# Side chains at the interface of a minibinder and a Fido domain protein

An arginine projects from a strand of the target, a Fido domain-containing protein from Cellulomonas. With neighboring arginines it forms a positively charged rim beside a helical patch of alanine, leucine, isoleucine and valine, and an 84-residue minibinder is modelled across both surfaces. However reasonable they look, the structures and binding effects described here are computed, not measured.

Target sequence: MPTFLGPEDLVAIARAVLGGRPALRDAGALVAAAGQPAATWDGVALYPSLDDQAAALLVSVVSNHPFVDGNERVGWVGVRLFSALNGHRLAMPEDDAVALVLAVADGSARDVPLVAGSLSRHRRATV

Starting binder sequence: MKKYHKEFLKKFKKTIKEFFKDDPDFSDKIIEKAEELVKEYKNDADLLRRGMLILIVMNLPDDDELMDKLYKLVVELYEDMKSN

The two are predicted to dock like this:
């Protein structure tokens, strides 16, 4: 079973990336974004692989804007932390990571399977 | 504190000092945070592993060599704690 991030993890990430107490724009959006990777529909996991789950986290944080500021950075650090907690390193070159996050933010990359494919190409097991 | 905690901190400190040799104040701050985590969670392998990964991901550059070394150290500590 994967280790999922909770809302408290996203808040801790936001505090770290902003250098202070984060301002929530929408507490419901925060809870929803944290819960999205583990979401089910009719008893079936919506995001069955670790890459699908990481993509769902990124898209949900970046698109739902739970924080007033820093949602892109929180989403990206969140995906890196999620991968680390599940025994993997997300080793995406910085330029590729920036391009992916910007595409999610402007809505051109909303398809979770496509985002998951990008993450999968850069995921390494840690041993 | 057990032997494996001390060995982890020794290797962690060496890795951080080598990578951040030009910024000893930052190096010292990261090492201090790692020491605090080990002291606080020395009896809880899952929480210590989680805390160390959070420290690494949130505060350190995403450099392949640095990350490979640090992730390996954390995994080794976790396995040692689970086996002893």
């Amino acid at each position: 079973m994967p280790t999922f991030l909770g809302p408290e993890d996203l808040v801790a990430i936001a505090r770290a990336v902003l250098g202070g107490r984060p301002a929530l724009r929408d507490a419901g959006a925060l809870v929803a974004a944290a819960g999205q990777p583990a979401a089910t529909w009719d008893g079936v996991a919506l995001y069955p692989s670790l890459d699908d789950q990481a993509a769902a986290l990124l898209v949900s944080v970046v698109s739902n804007h739970p924080f007033v500021d820093g949602n892109e950075r929180v989403g990206w650090v969140g995906v890196r932390l999620f991968s680390a907690l599940n025994g993997h390193r997300l080793a995406m070159p910085e330029d590729d990571a920036v391009a992916l996050v910007l595409a999610v933010a402007d809505g051109s990359a909303r398809d979770v399977p496509l985002v998951a494919g990008s993450l999968s190409r850069h995921r390494r097991a840690t041993v | 504190m057990k032997k494996y905690h001390k060995e982890f901190l020794k290797k962690f400190k060496k890795t951080i000092k080598e990578f951040f040799k030009d910024d000893p104040d930052f190096s010292d701050k990261i090492i201090e945070k790692a020491e605090e985590l080990v002291k606080e969670y020395k009896n809880d392998a899952d929480l210590l592993r989680r805390g160390m990964l959070i420290l690494i991901v949130m505060n350190l550059p995403d450099d392949d060599e640095l990350m490979d070394k640090l992730y390996k150290l954390v995994v080794e500590l976790y396995e040692d704690m689970k086996s002893n």

In the starting model, binder helix 3 lies on the nonpolar patch around target L81, A84 and L85. The following loop and helix 4 face the rim, made up of the strand arginine, R89, together with target R80 and R124. Each variant makes one substitution in the working design, meaning the best design so far, and is compared with it.

## The arginine rim and its borders

The binder substitution D62→K is expected to reduce affinity. In the loop, D62 lies against target R80 and forms salt bridges with R80 and R89. Lysine still rests on R80, but exchanges those bridges for one with target E94 and a hydrogen bond to the backbone of target M92. A positive charge so near the arginines may cost more than the new contacts return.

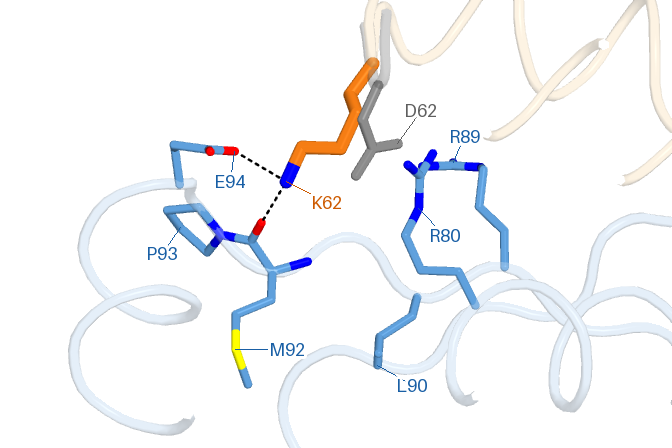
D62→K near target R80, R89, M92 and E94, with the old side chain in gray, the new one in orange and target residues in blue. The close-ups each come from a single predicted structure, whose polar contacts are dashed; the text follows the consensus of the predictions, so the two can differ.

With M67→E, in binder helix 4, predicted affinity falls sharply. Methionine lies against target R89. Glutamate keeps that contact and adds salt bridges to target R80 and R89, while binder D64 also settles against R89. Such charge pairing looks attractive, but a carboxylate must shed water to enter an interface, and that penalty may be too high here.

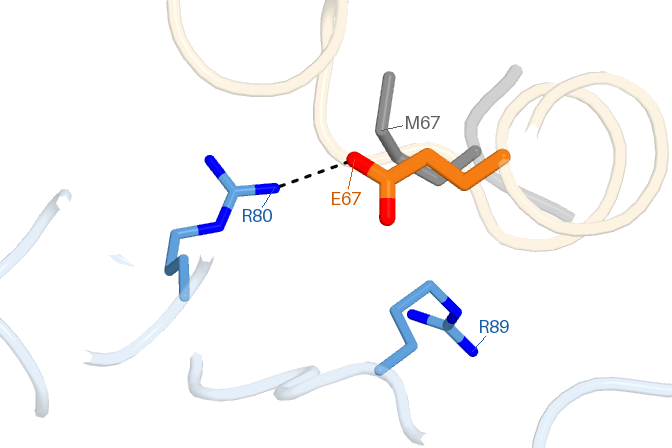
M67→E beside target R80 and R89.

D68→L, at the next position of helix 4, is disfavored by the calculation. The aspartate only grazes target R89 and R124, whereas leucine makes contact with target T126. These contacts do not explain the decline.

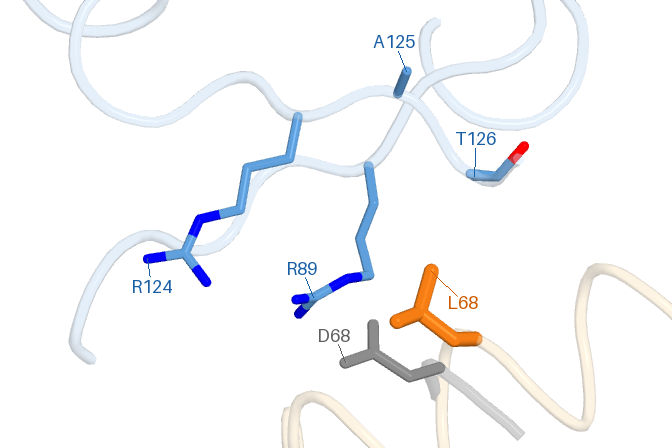
D68→L with target R89, R124 and T126.

V57→A, in binder helix 3, lowers predicted affinity. Valine touches target R80 and L81, and its backbone hydrogen-bonds to R80. Alanine preserves the interactions with R80 but no longer reaches L81. Although binder D62 gains a hydrogen bond to the backbone of target A91, the smaller side chain probably leaves the nonpolar surface less well covered.

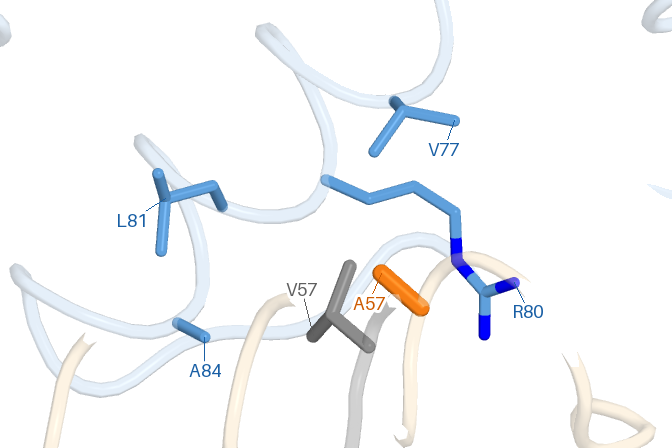
V57→A among target V77, R80, L81 and A84.

D68→Y leaves predicted affinity essentially unchanged, and the starting sequence remains the working design. Like leucine, tyrosine trades glancing contact with target R89 and R124 for packing against T126. Since both substitutions remove the negative charge but fare differently, charge alone cannot account for the behavior of this position.

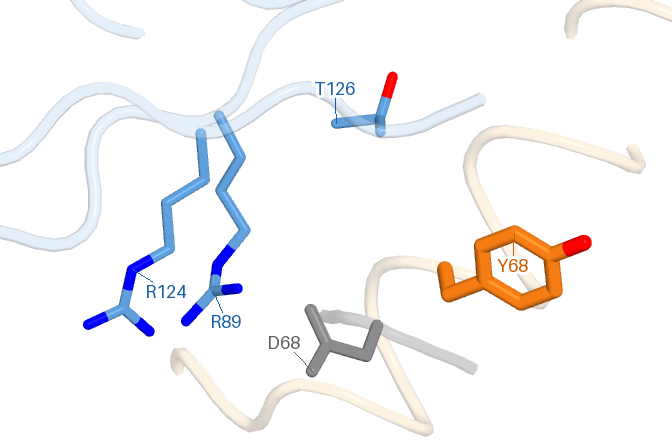
D68→Y with target R89, R124 and T126.

## Around target A84 and L85

When Y71→W is made in helix 4, predicted affinity drops steeply. Binder Y71 spans the patch and the rim, touching target A84, R89 and T126. Tryptophan retains A84 and T126 but loses R89. An aromatic ring can lie favorably along an arginine side chain, and the bulkier indole may be unable to sit as the tyrosine ring does.

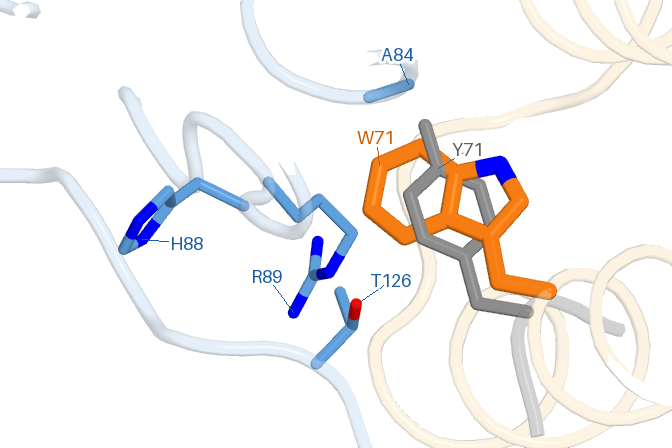
Y71→W near target A84, R89 and T126.

R49→M, in helix 3, is expected to reduce affinity. The binder arginine rests against target L85 and hydrogen-bonds to the backbone of A84 and L85, at the end of a target helix. Methionine has no side-chain donor for those bonds and only brushes L85. The result suggests that polar backbone groups matter even where the target's side chains are nonpolar.

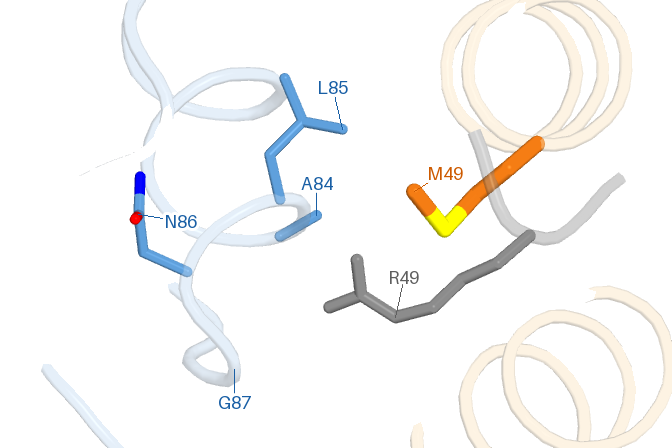
R49→M beside target A84, L85, N86 and G87.

## The binder loop facing target R89

D63→E is favored by the calculation, and this variant becomes the working design. Both aspartate and glutamate make only marginal contact with target R89. The substitution keeps the charge and lengthens the side chain by a methylene group, but the contacts offer no clear reason for the gain.

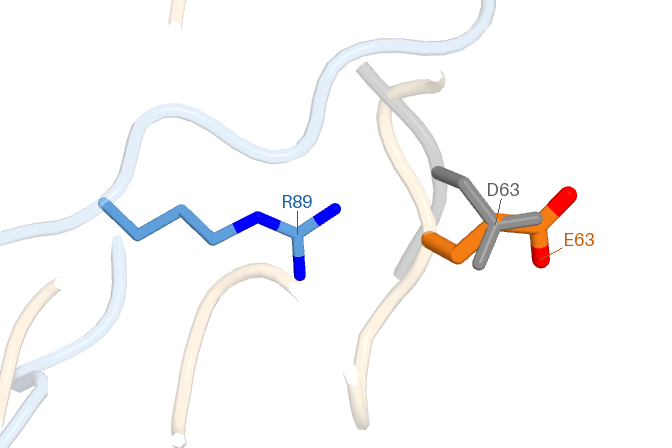
D63→E near target R89.

With D62→V, predicted affinity rises, and valine joins E63 in the working design. Beforehand, D62 lies against target R80, forms salt bridges with R80 and R89, and hydrogen-bonds through its backbone to R89. Valine gives these up and touches target A91, while binder D68 gains a salt bridge to R89. A small nonpolar residue may be cheaper to bury here, with D68 taking over the charge pairing. The original bridges thus appear dispensable, which suggests that the difficulty with D62→K lies in the lysine itself.

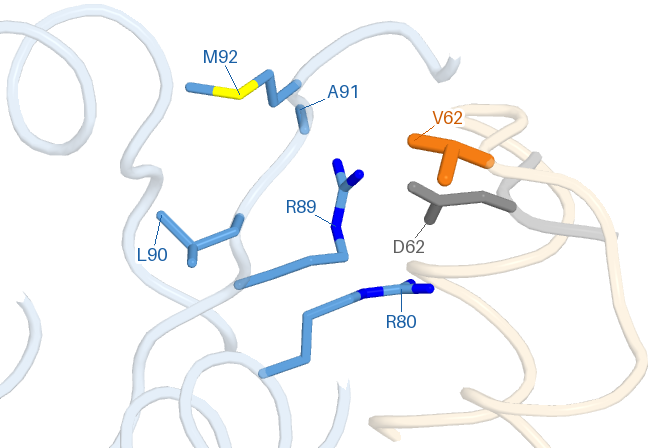
D62→V with target R80, R89 and A91.

## The helical patch and its edges

Y71→R is strongly disfavored by the calculation. Where tyrosine lies against target A84, R89 and T126, the arginine variant cannot be placed reliably on the target, so no new contacts can be described. Repulsion from target R89 and loss of the aromatic ring are plausible causes.

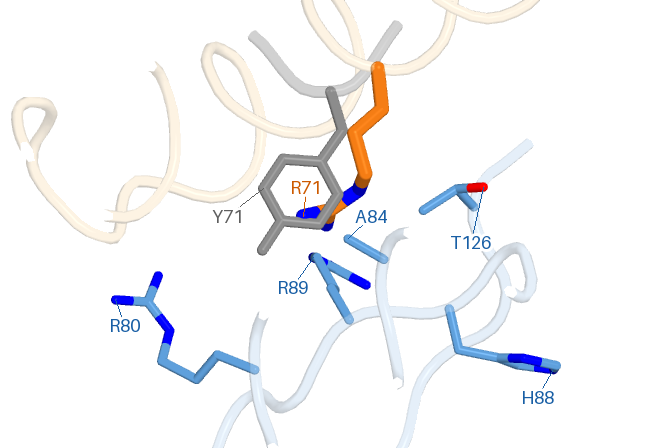
Y71→R with target R80, A84, R89 and T126.

Y71→F is expected to reduce affinity. Phenylalanine keeps the ring against target A84 and R89 but loses T126, and binder D64 loses its salt bridge to target R124. Because only the hydroxyl group is removed, that group may help position the ring and the nearby part of helix 4, although no hydrogen bond from it to the target is seen.

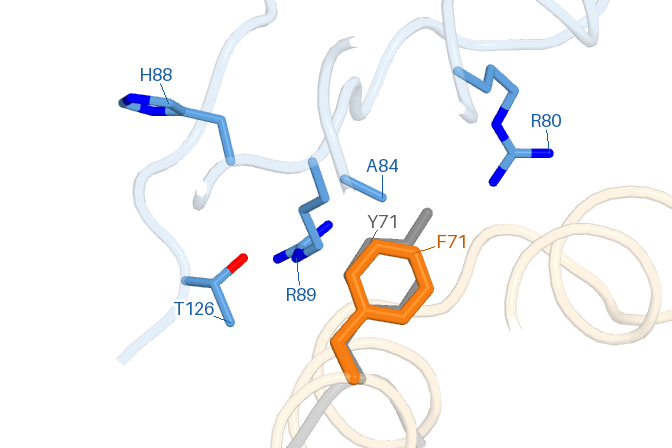
Y71→F beside target A84, R89 and T126.

R50→A, in helix 3, brings a large fall in predicted affinity. Binder R50 forms a salt bridge with target D9 and leans on target L85, whereas the alanine variant yields no dependable model of the complex. Arginine offers both a charged tip and a long stem for packing, and a methyl group probably replaces neither.

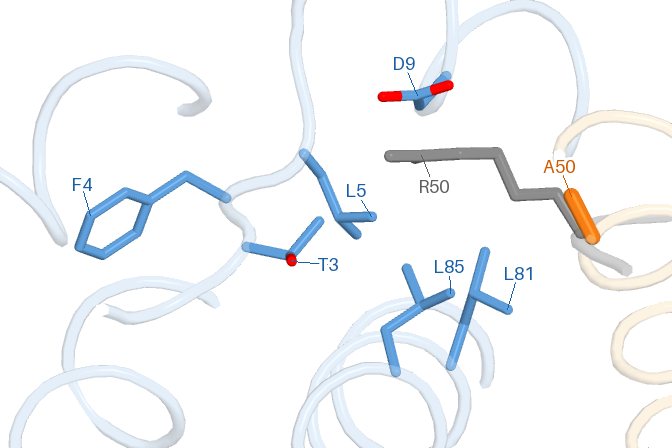
R50→A among target F4, D9, L81 and L85.

L53→F is expected to enhance affinity, and it is carried forward with V62 and E63. In the preceding working design, this helix 3 leucine contacts target L81, A84 and L85. Phenylalanine contacts L81 and A84, and binder Y71 loses its contact with target T126. The shorter list of partners does not explain the gain, though a broad, flat ring may fit the nonpolar surface more closely.

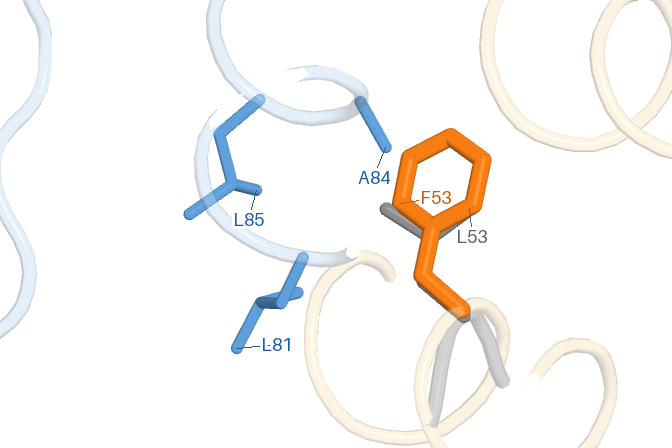
L53→F against target L81, A84 and L85.

With V57→E, predicted affinity falls sharply. In the working design, V57 now lies against target V77 and R80. Glutamate stays against R80 and forms a salt bridge with it but loses V77, while binder Y71 regains target T126. Taken with V57→A, this suggests that the position needs nonpolar bulk, for which pairing with a nearby charge is a poor substitute.

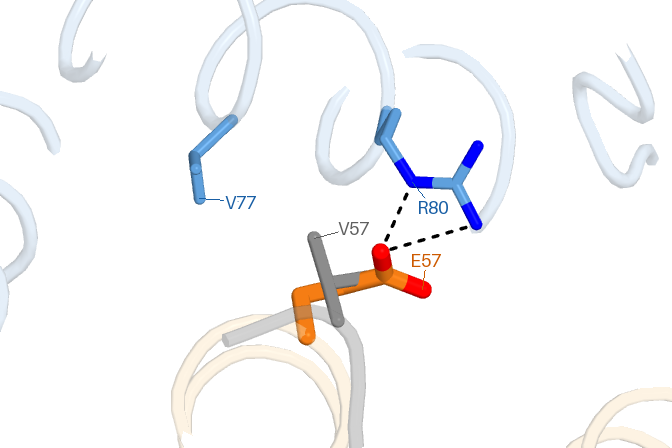
V57→E beside target V77 and R80.

## Helix 4 against the target's strands and tail

Y71→A is disfavored by the calculation. The tyrosine contacts with target A84 and R89 give way to an alanine contact with T126. Elsewhere, binder D64 gains packing against R89, and binder F53 loses target L81. Removing the ring probably leaves the junction of patch and rim underfilled, yet the penalty is smaller than those for tryptophan and arginine in earlier working designs.

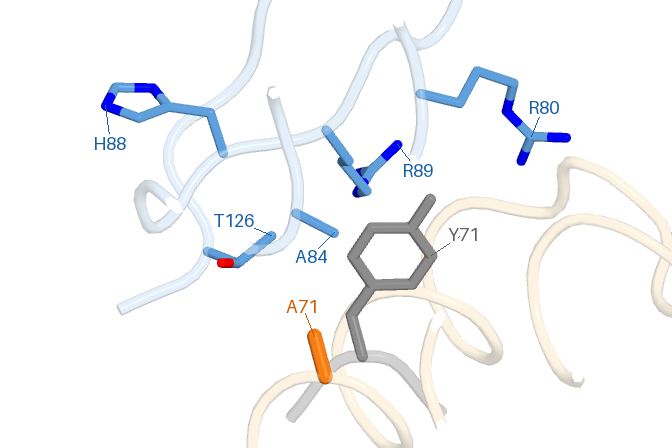
Y71→A with target A84, R89 and T126.

M67→W is expected to reduce affinity greatly. Methionine touches only target R89, whereas tryptophan reaches A84, R89 and T126 and hydrogen-bonds to T126. Binder Y71, however, shifts from A84 and R89 to target G87 and T126. Binder V57 also loses target V77, while binder R50 gains a hydrogen bond to the backbone of target F4. The indole appears to take the tyrosine's place, so its added contacts may come at the expense of the surrounding fit.

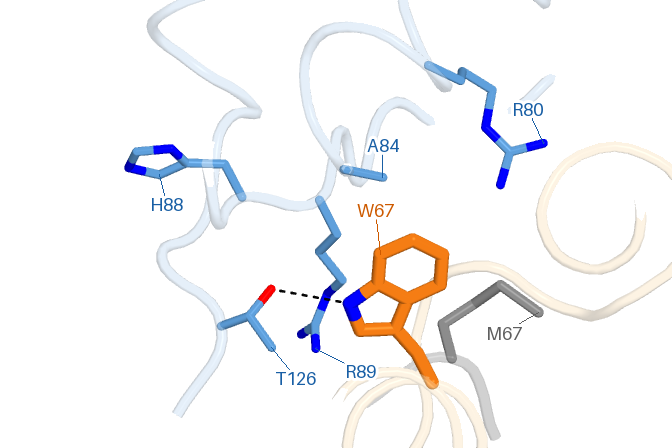
M67→W among target R80, A84, R89 and T126.

D64→Q lowers predicted affinity. Near the start of helix 4, the aspartate forms salt bridges with target R89 and R124, while the neutral glutamine only skims R89. Here a negative charge does seem useful, probably because it is well placed to engage both arginines.

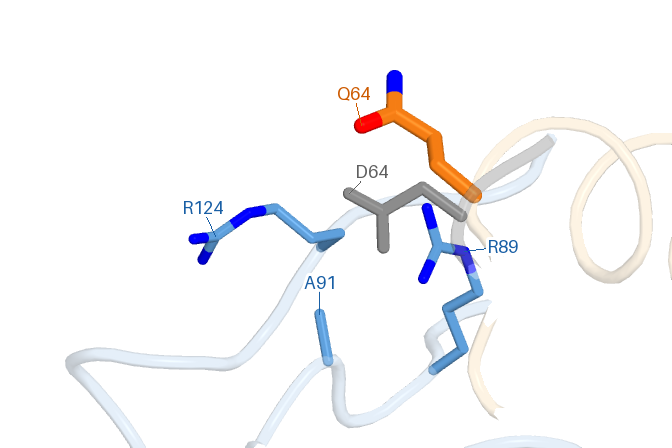
D64→Q near target R89, A91 and R124.

V75→T makes no appreciable difference to predicted affinity, and the working design keeps valine. Farther along helix 4, V75 has only a faint contact with target T126. Threonine has no persistent target partner, although binder Y71 regains T126. The position seems peripheral enough to accept a polar side chain of similar shape.

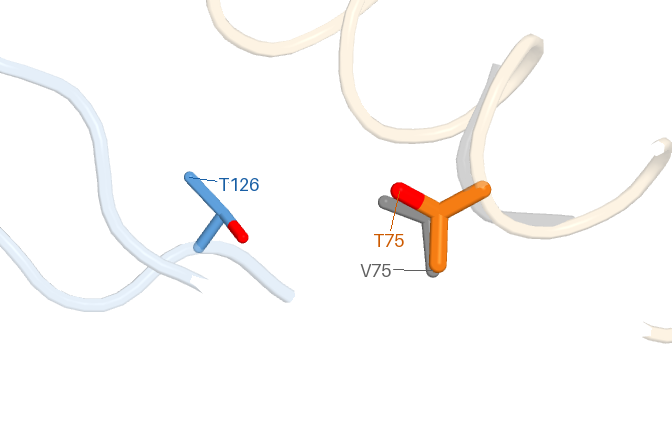
V75→T near target T126.

## The whole interface

The best design of the series carries L53→F + D62→V + D63→E, and the calculation favors it strongly over the start. Its interface is predicted with confidence.

Final binder sequence: MKKYHKEFLKKFKKTIKEFFKDDPDFSDKIIEKAEELVKEYKNDADLLRRGMFILIVMNLPVEDELMDKLYKLVVELYEDMKSN

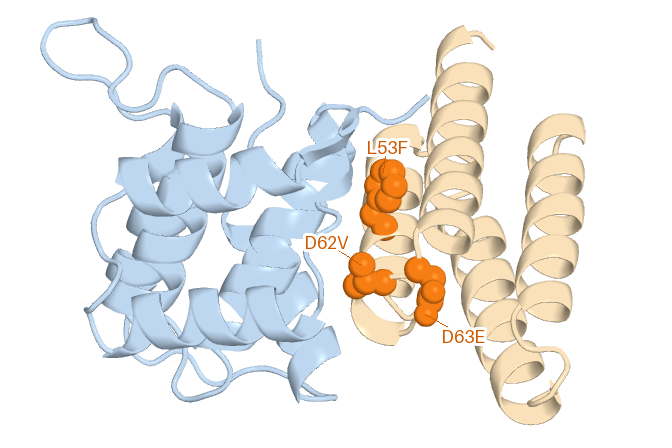
The final complex, with the target in pale blue, the binder in pale orange and the side chains that differ from the start as orange spheres.

On the helical patch, the predictions favor nonpolar side chains from binder helix 3: phenylalanine at 53 over target L81 and A84, and valine at 57 against target V77 and R80. Binder I54 and M58 extend this surface toward target I13, A16, V17 and R73, though neither is varied here. Arginines are preferred at the edge, with binder R49 against target L85 and, especially, binder R50 paired with target D9.

At the rim, the predictions favor a mixture of packing and charge around target R89. Binder M67 and Y71 supply the packing, and every replacement tried for either is disfavored. Binder D64 supplies a useful negative charge, and D68 also pairs with R89 in the final model. In the loop, valine at 62 and glutamate at 63 are preferred to aspartate, although neither is a prominent contact in that model.

The calculations argue against positive charge at binder positions 62 and 71, tryptophan at 67 and 71, leucine at 68, and trimming 50, 57 or 71 to alanine. They also strongly disfavor glutamate at 57 and 67, even though it forms salt bridges. Against this target, an acidic side chain is predicted to be a poor trade for a nonpolar one that already fits beside an arginine.